Scientist: The target is interleukin-6 receptor subunit beta-like, possibly a single domain: MLKLQFWLVQALVIFLTAESLGELLEPCGYISPESPVVQRGSNFTAVCVLKEKCMDYFHVNASYIVWKTNHFAVPKEQYAIVNRTASSVTFTNVGSLNVQLTCNILTYGQIEQNVYGINILSG

Our starting antibody Fv is: VH: EVKLVESGGGLVQPGGSLRLACATSGFTFSDYNMSWVRQPPGKALEWLGFILRELYHGTTEYSASVKGRFTISRDNSQSSLYLQMNTLRAEDSATYYCARILKGILGLLEYWGQGTLVTVSA VL: DIVMTQSPSSLAVSAGEKVTMNCKSSQSLLNSKSGRNSLAWYQQKPGQSPKLLIYWASTRFSGVPDRFTGSGSGTDFALTISSVQAEDLAVYYCKQYRKLPTFGGGTKLEIK

The two are predicted to dock like this:
Amino acid sequence: MLKLQFWLVQALVIFLTAESLGELLEPCGYISPESPVVQRGSNFTAVCVLKEKCMDYFHVNASYIVWKTNHFAVPKEQYAIVNRTASSVTFTNVGSLNVQLTCNILTYGQIEQNVYGINILSG
Amino acid sequence: EVKLVESGGGLVQPGGSLRLACATSGFTFSDYNMSWVRQPPGKALEWLGFILRELYHGTTEYSASVKGRFTISRDNSQSSLYLQMNTLRAEDSATYYCARILKGILGLLEYWGQGTLVTVSA
Amino acid sequence: DIVMTQSPSSLAVSAGEKVTMNCKSSQSLLNSKSGRNSLAWYQQKPGQSPKLLIYWASTRFSGVPDRFTGSGSGTDFALTISSVQAEDLAVYYCKQYRKLPTFGGGTKLEIK
């Protein structure tokens, strides 16, 4: 094997490995709106959108999303599957709370993954 | 103790339908994802599909061999899992097992029932 | 689909002997984020339903004796029984859960 061919093969392997790890280190998606300020007594809806590459890597889609506030699962009646890539959650009559809202995804062969988190400020 | 009991197996003609049930006890059924697996006599195990718990709106997935012909459903109020099998073929003859998926690890089957035999024969 | 190939299809040993059976996947089962391999081993004794033995390639499920050891990574995996006992008579299946689950064809273990 030529020394140049050996370096090209190793460089390709490192590049593919780094690209895969880099995409895994980035968030699997996002929540919109990202920095909501919600008036007390109003209704609030958020949407979690999954990245295609993350869905491919974990072999999942929006049907595998669970919403949580402060680490507790949101009741299933409050959220829905919008489409293959997205889920929505709705809170009615928002009280006085500073709440961490997270979008989490059940995956094959490993523990549930946090997709994204936001803080909801009422005021 | 965790207990899973399949029922509804029997003899059916090709093209026919059959509905299997899996009665569960000893755990909070609605908290667990569930799966069906079959085993033709003297042959290997074949995963058929799963149904997720209520938090995931009962999302289902199926193996290619049964997709479009079989439907997995659950009734959390009765702690029961079901498999509706339509358009049955001879190759669907097998013992059918229900199984509980390990919490947090999709596709990993921790407890199994004893099975119910389905025979598809003219 | 990920194809799982087990070898040998059957083997027979005397009680107290060490056995190793192999499982090969058509695709890597390694999840690079977690460092875990999504590979399980199931035991099915005659006339019984399967039981989970090993998951994540090498983690013993609750109640599984220490003589059962899972090993391997990527595409090549093995189940070793360090000192076979009479009650270990069974068919052993590997299964991947990196994607939609698939089983191997099984290895039948007989005790002479």

Where do they meet?

Colleague: Numbering sequentially along each chain, heavy CDR2 covers target S63 to V66 and reaches Y79. Heavy and light CDR3 meet the target loop running from L106 to E112, while light CDR1 lies by target Y57, F58 and Q110. These structures and all binding outcomes are predictions, with no experimental measurements behind them.

Scientist: What does S to H at both positions 34 and 38 in light CDR1 do?

Colleague: Predicted affinity decreases. The serines hydrogen-bond to target Q110 and the G109 backbone, respectively. Histidines may be too bulky, but the mutant has no reliable pose, and neither substitution is isolated.

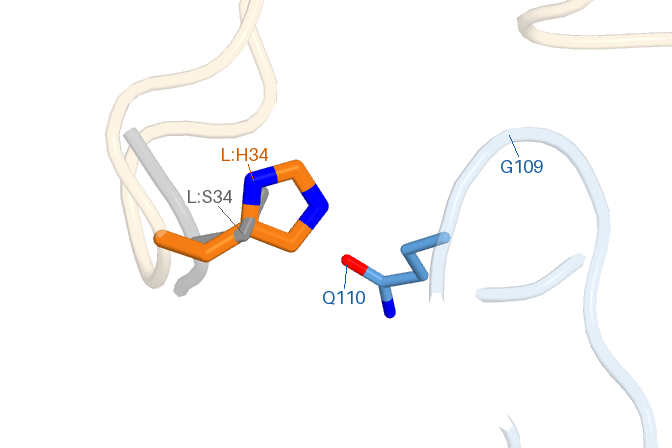
Light S to H at position 34, overlaid on the earlier pose near target G109 and Q110, with the old side chain gray, the new orange and the target blue. Here and below, any dashes link polar atoms that lie close in one sampled model; only those that persist from model to model count as bonds in the text.

Scientist: And H to F at position 57 in heavy CDR2?

Colleague: Predicted affinity decreases sharply. Heavy H57 touches target Y79 and I81 and hydrogen-bonds to the Y79 backbone. Phenylalanine's ring cannot make that bond, a plausible cause, though the mutant's placement is uncertain.

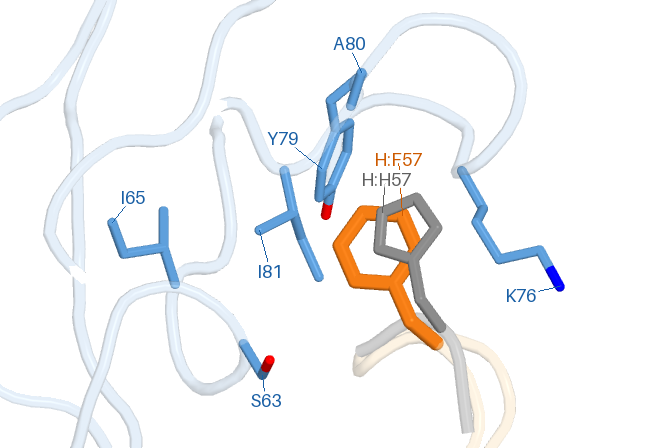
Heavy H to F at position 57, near target Y79 and I81.

Scientist: How about F to W at heavy position 50, in the same loop?

Colleague: There is a large decrease in predicted affinity. Heavy F50 rests against target Y64 and Y108. The larger ring may not fit, although no dependable pose confirms this.

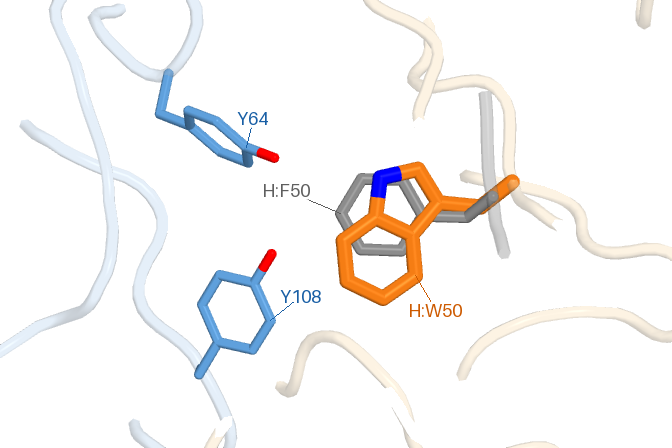
Heavy F to W at position 50, beside target Y64 and Y108.

Scientist: What about G to R at heavy position 104, with S to R at light position 32?

Colleague: Predicted affinity increases, and this mutant replaces the start as the working design. In CDR3, heavy G104 only grazes the target loop, whereas R104 forms a backbone-to-backbone hydrogen bond with target E112. Light R32 keeps the backbone bond to target Y57 but loses serine's side-chain bond. Neither substitution can take sole credit.

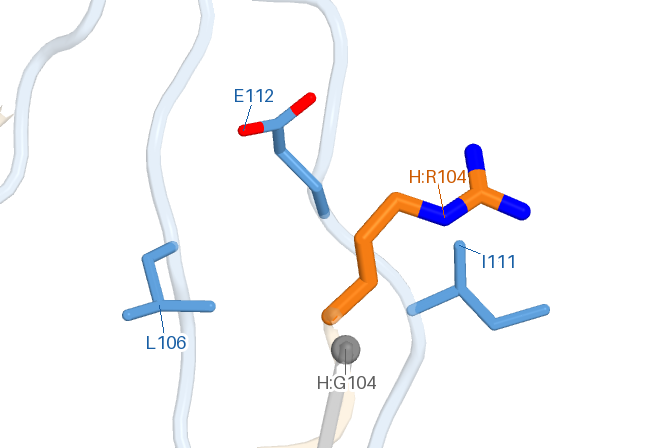
Heavy G to R at position 104, near target L106, I111 and E112.

Scientist: And R to Y at position 98 in light CDR3?

Colleague: That decreases predicted affinity. Light R98 hydrogen-bonds to the target Y57 backbone, while tyrosine merely brushes target H59 and Y108. Bonds from heavy T59 and light R32 and S34 also disappear, suggesting a wider disturbance.

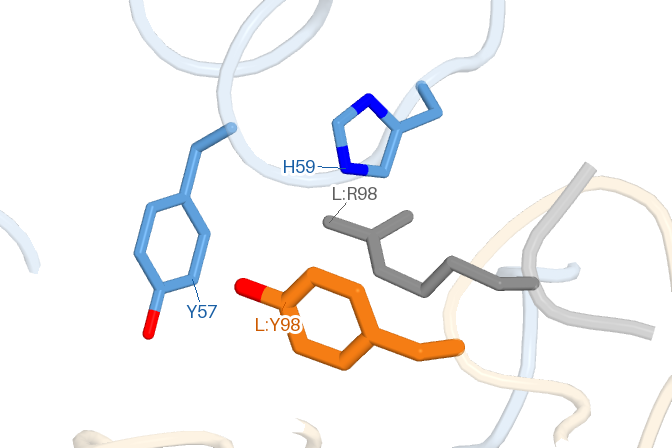
Light R to Y at position 98, near target Y57 and H59.

Scientist: What follows from E to L at position 54 in heavy CDR2?

Colleague: A decrease in predicted affinity. Heavy E54 lies against target K76, where its negative charge probably suits the lysine. Leucine finds no lasting contact, and neighboring heavy residues lose packing on target Y64 and V66.

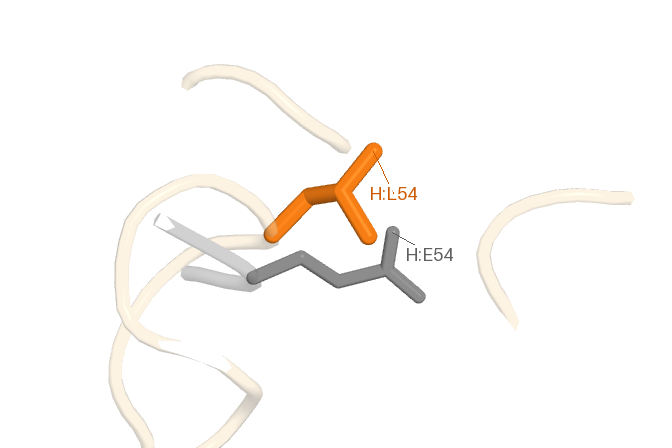
Heavy E to L at position 54, with the old binder overlaid on the new pose.

Scientist: And L to A at position 106 in heavy CDR3?

Colleague: Predicted affinity decreases steeply. Heavy L106 nestles against target Y64, L106, T107 and Y108. Alanine probably leaves this largely hydrophobic patch unfilled, though the mutant cannot be placed reliably.

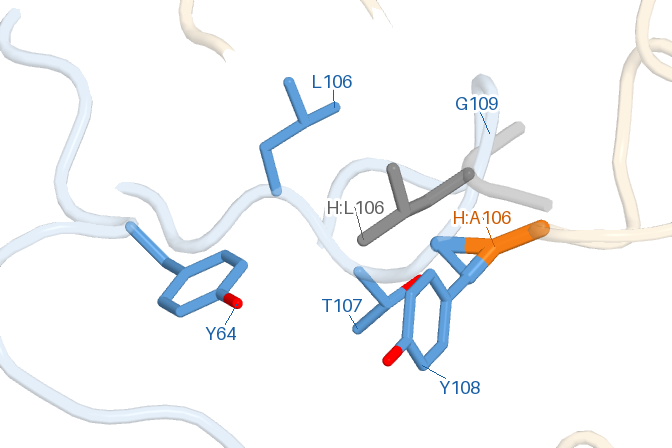
Heavy L to A at position 106, among target Y64, L106 and Y108.

Scientist: Suppose the light chain takes S to F at position 38 and L to F at position 100?

Colleague: Predicted affinity is essentially unchanged, so the working design stays. Light F38 trades a hydrogen bond to target G109 for packing on G109 and Q110. Light F100 contacts target H59, where leucine contacts Y108. Gains and losses may cancel.

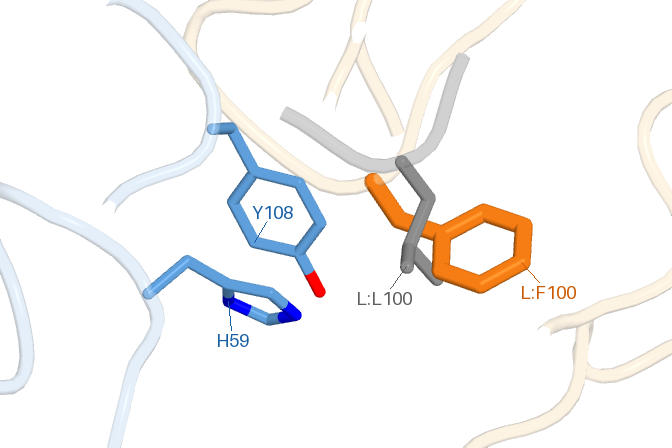
Light L to F at position 100, near target H59 and Y108.

Scientist: What about R to S at light position 98?

Colleague: Predicted affinity holds about level, and arginine stays. Serine gives up the bond to target Y57 and scarcely reaches the target, so that bond seems dispensable. New packing of heavy R104 on target I111 may compensate.

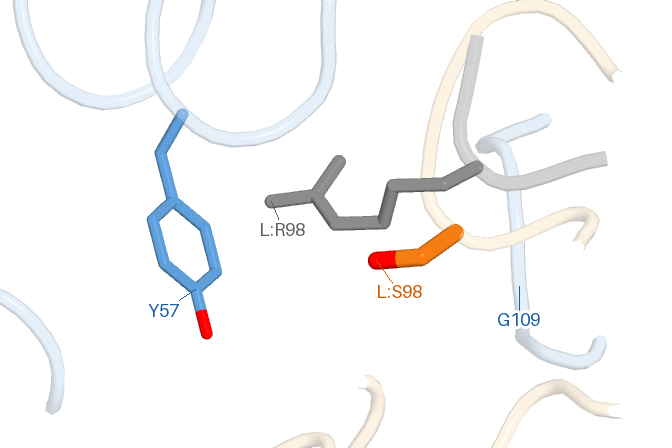
Light R to S at position 98, near target Y57 and G109.

Scientist: And T to P at heavy position 59, with S to T at light position 38?

Colleague: Together they decrease predicted affinity. Heavy T59 hydrogen-bonds to the target S63 backbone and touches Y64; proline, lacking a hydroxyl, makes no stable contact. Light T38 touches target G109 without serine's hydrogen bond. Either loss could matter.

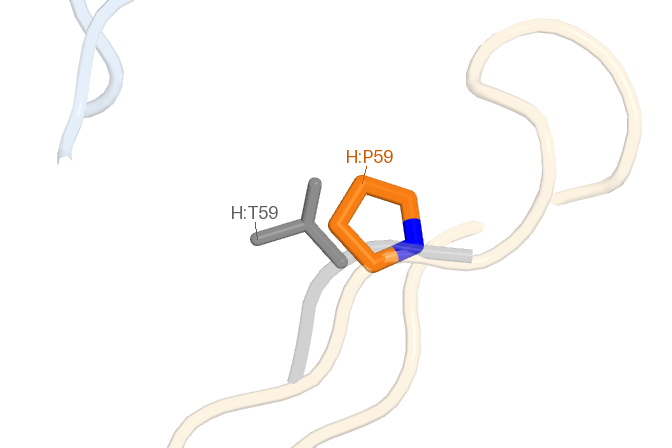
Heavy T to P at position 59, with the old binder overlaid on the new pose.

Scientist: How does Y to T at position 97 in light CDR3 fare?

Colleague: Predicted affinity increases, and the substitution joins the working design. The backbone bond with target G109 survives without the ring's packing, and light R32 gains contact with target L24. A smaller side chain may let the light loops settle better.

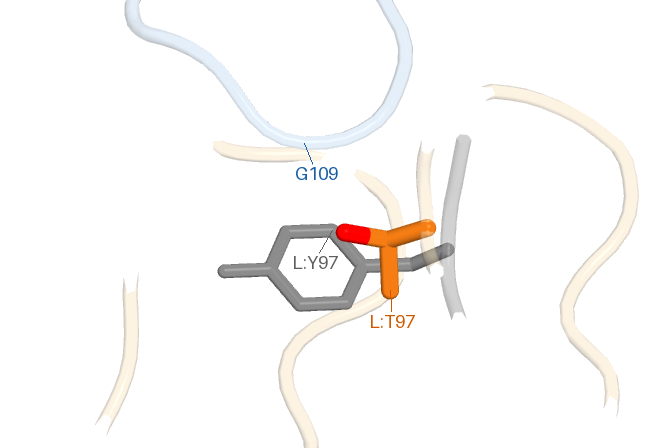
Light Y to T at position 97, beside target G109.

Scientist: What about heavy F to E at position 50 and T to I at position 59?

Colleague: The pair decreases predicted affinity. Heavy E50 hydrogen-bonds to target Y108 but loses phenylalanine's contact with Y64, while heavy I59 packs against target S63 and Y64, where threonine now only skims S63. Burying a charge among aromatic rings may outweigh those gains.

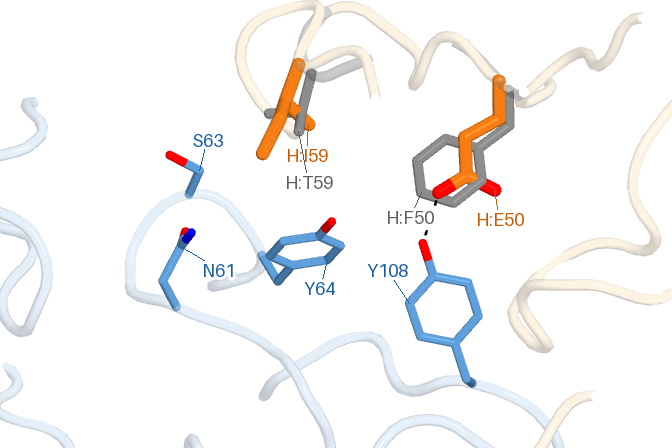
Heavy F to E at position 50 and T to I at position 59, near target S63, Y64 and Y108.

Scientist: And R to V at light position 98?

Colleague: Predicted affinity decreases. Valine contacts target H59 instead of Y57, and heavy CDR2 loses contacts with target Y64, K76 and Y79. Since serine is tolerated, valine and tyrosine may suffer more from their shapes than from the missing bond.

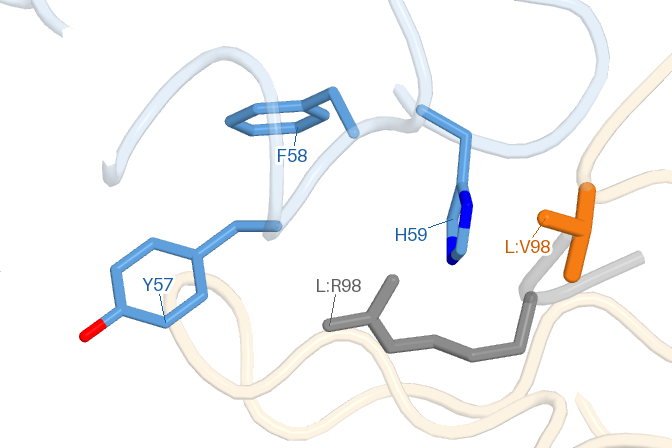
Light R to V at position 98, near target Y57, F58 and H59.

Scientist: What happens with L to D at heavy position 55 and K to S at light position 33?

Colleague: This mutant shows decreased predicted affinity. Heavy D55 retains the backbone bond to target Y79 but loses leucine's packing on V66 and A73, a nonpolar surface unlikely to welcome aspartate. Light S33 exchanges bonds to the target L24 and E26 backbones for bonding to Q110. Their effects cannot be separated.

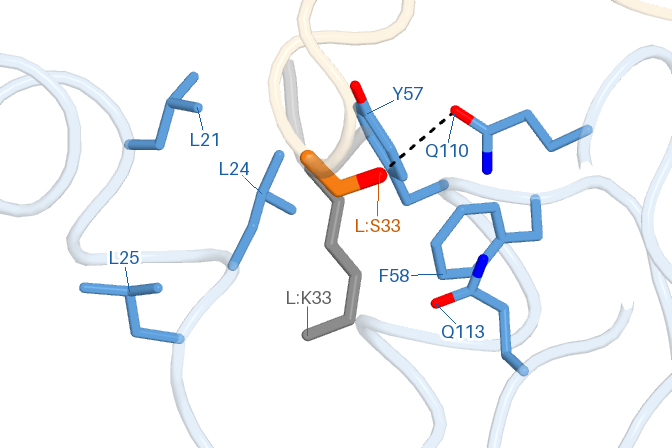
Light K to S at position 33, near target L24 and Q110.

Scientist: And I to T at position 105 in heavy CDR3?

Colleague: Predicted affinity decreases greatly. Heavy I105 lies across target G109, Q110 and I111, whereas the smaller, polar threonine hardly reaches that loop. Lost hydrophobic coverage is the likely reason.

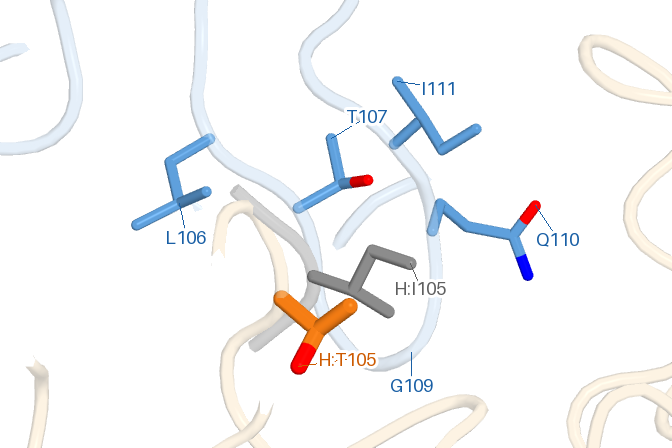
Heavy I to T at position 105, near target G109, Q110 and I111.

Scientist: What does K to N at light position 33 do?

Colleague: It increases predicted affinity and enters the working design. Asparagine rests against target F58, giving up lysine's bonds to the target L24 and E26 backbones. The contacts alone do not explain why that trade helps.

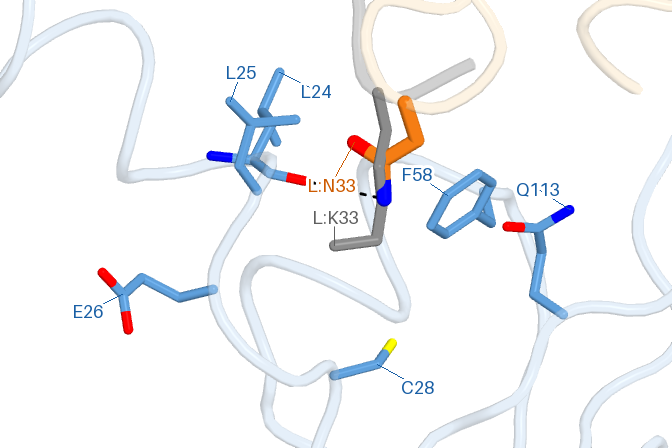
Light K to N at position 33, near target L24, E26 and F58.

Scientist: And light R to E at position 32, with N to D at position 33?

Colleague: A large decrease in predicted affinity follows. Light E32 keeps the backbone bond to target Y57, light D33 moves from target F58 to L25 and Y57, and heavy I105 loses target I111. Adjacent negative charges may be unfavorable near target E26, but the contacts do not establish that.

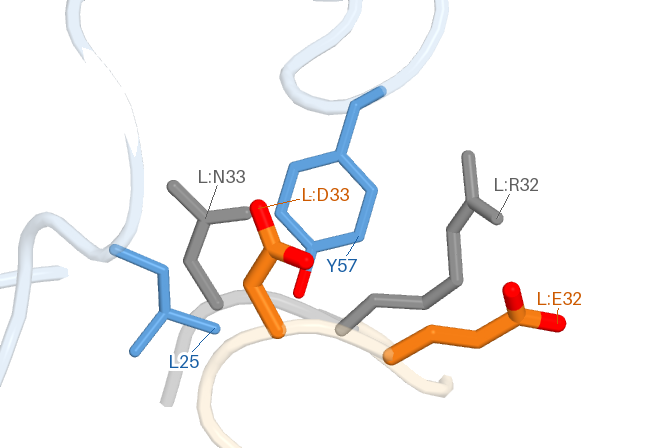
Light R to E at position 32 and N to D at position 33, near target L25 and Y57, with the old binder overlaid on the new pose.

Scientist: Which design comes out best overall?

Colleague: The one carrying heavy R104 and light R32, N33 and T97, with a confidently modelled interface and a large increase in predicted affinity over the start: VH: EVKLVESGGGLVQPGGSLRLACATSGFTFSDYNMSWVRQPPGKALEWLGFILRELYHGTTEYSASVKGRFTISRDNSQSSLYLQMNTLRAEDSATYYCARILKRILGLLEYWGQGTLVTVSA VL: DIVMTQSPSSLAVSAGEKVTMNCKSSQSLLNRNSGRNSLAWYQQKPGQSPKLLIYWASTRFSGVPDRFTGSGSGTDFALTISSVQAEDLAVYYCKQTRKLPTFGGGTKLEIK

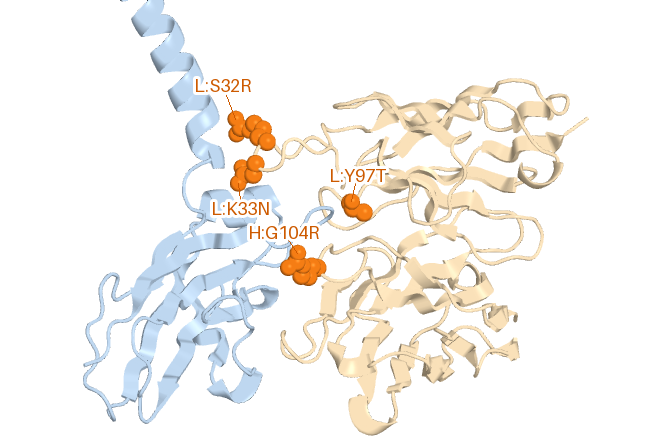
The final complex, with the target pale blue, the binder pale orange and side chains differing from the start as orange spheres.

Scientist: So what does this target want from a binder?

Colleague: The predictions favor a closely fitted hydrophobic center: heavy F50 and L106 against target Y64 and Y108, and heavy I105 over target G109 to I111. Heavy Y56 also packs broadly, though it is never varied. Around these, they favor histidine at heavy 57, glutamate at heavy 54 and probably leucine at heavy 55. On the light chain, they favor the compact, polar T97 and N33, with arginine or serine at 98. Heavy R104 and light R32 are supported only as a pair, and R104 sits near the like charge of target K68.

They argue against shrinking heavy 105 or 106, tryptophan at heavy 50, phenylalanine at heavy 57, and tyrosine or valine at light 98. Judging from paired substitutions, they also discourage acidic residues at heavy 50 and 55 or light 32 and 33.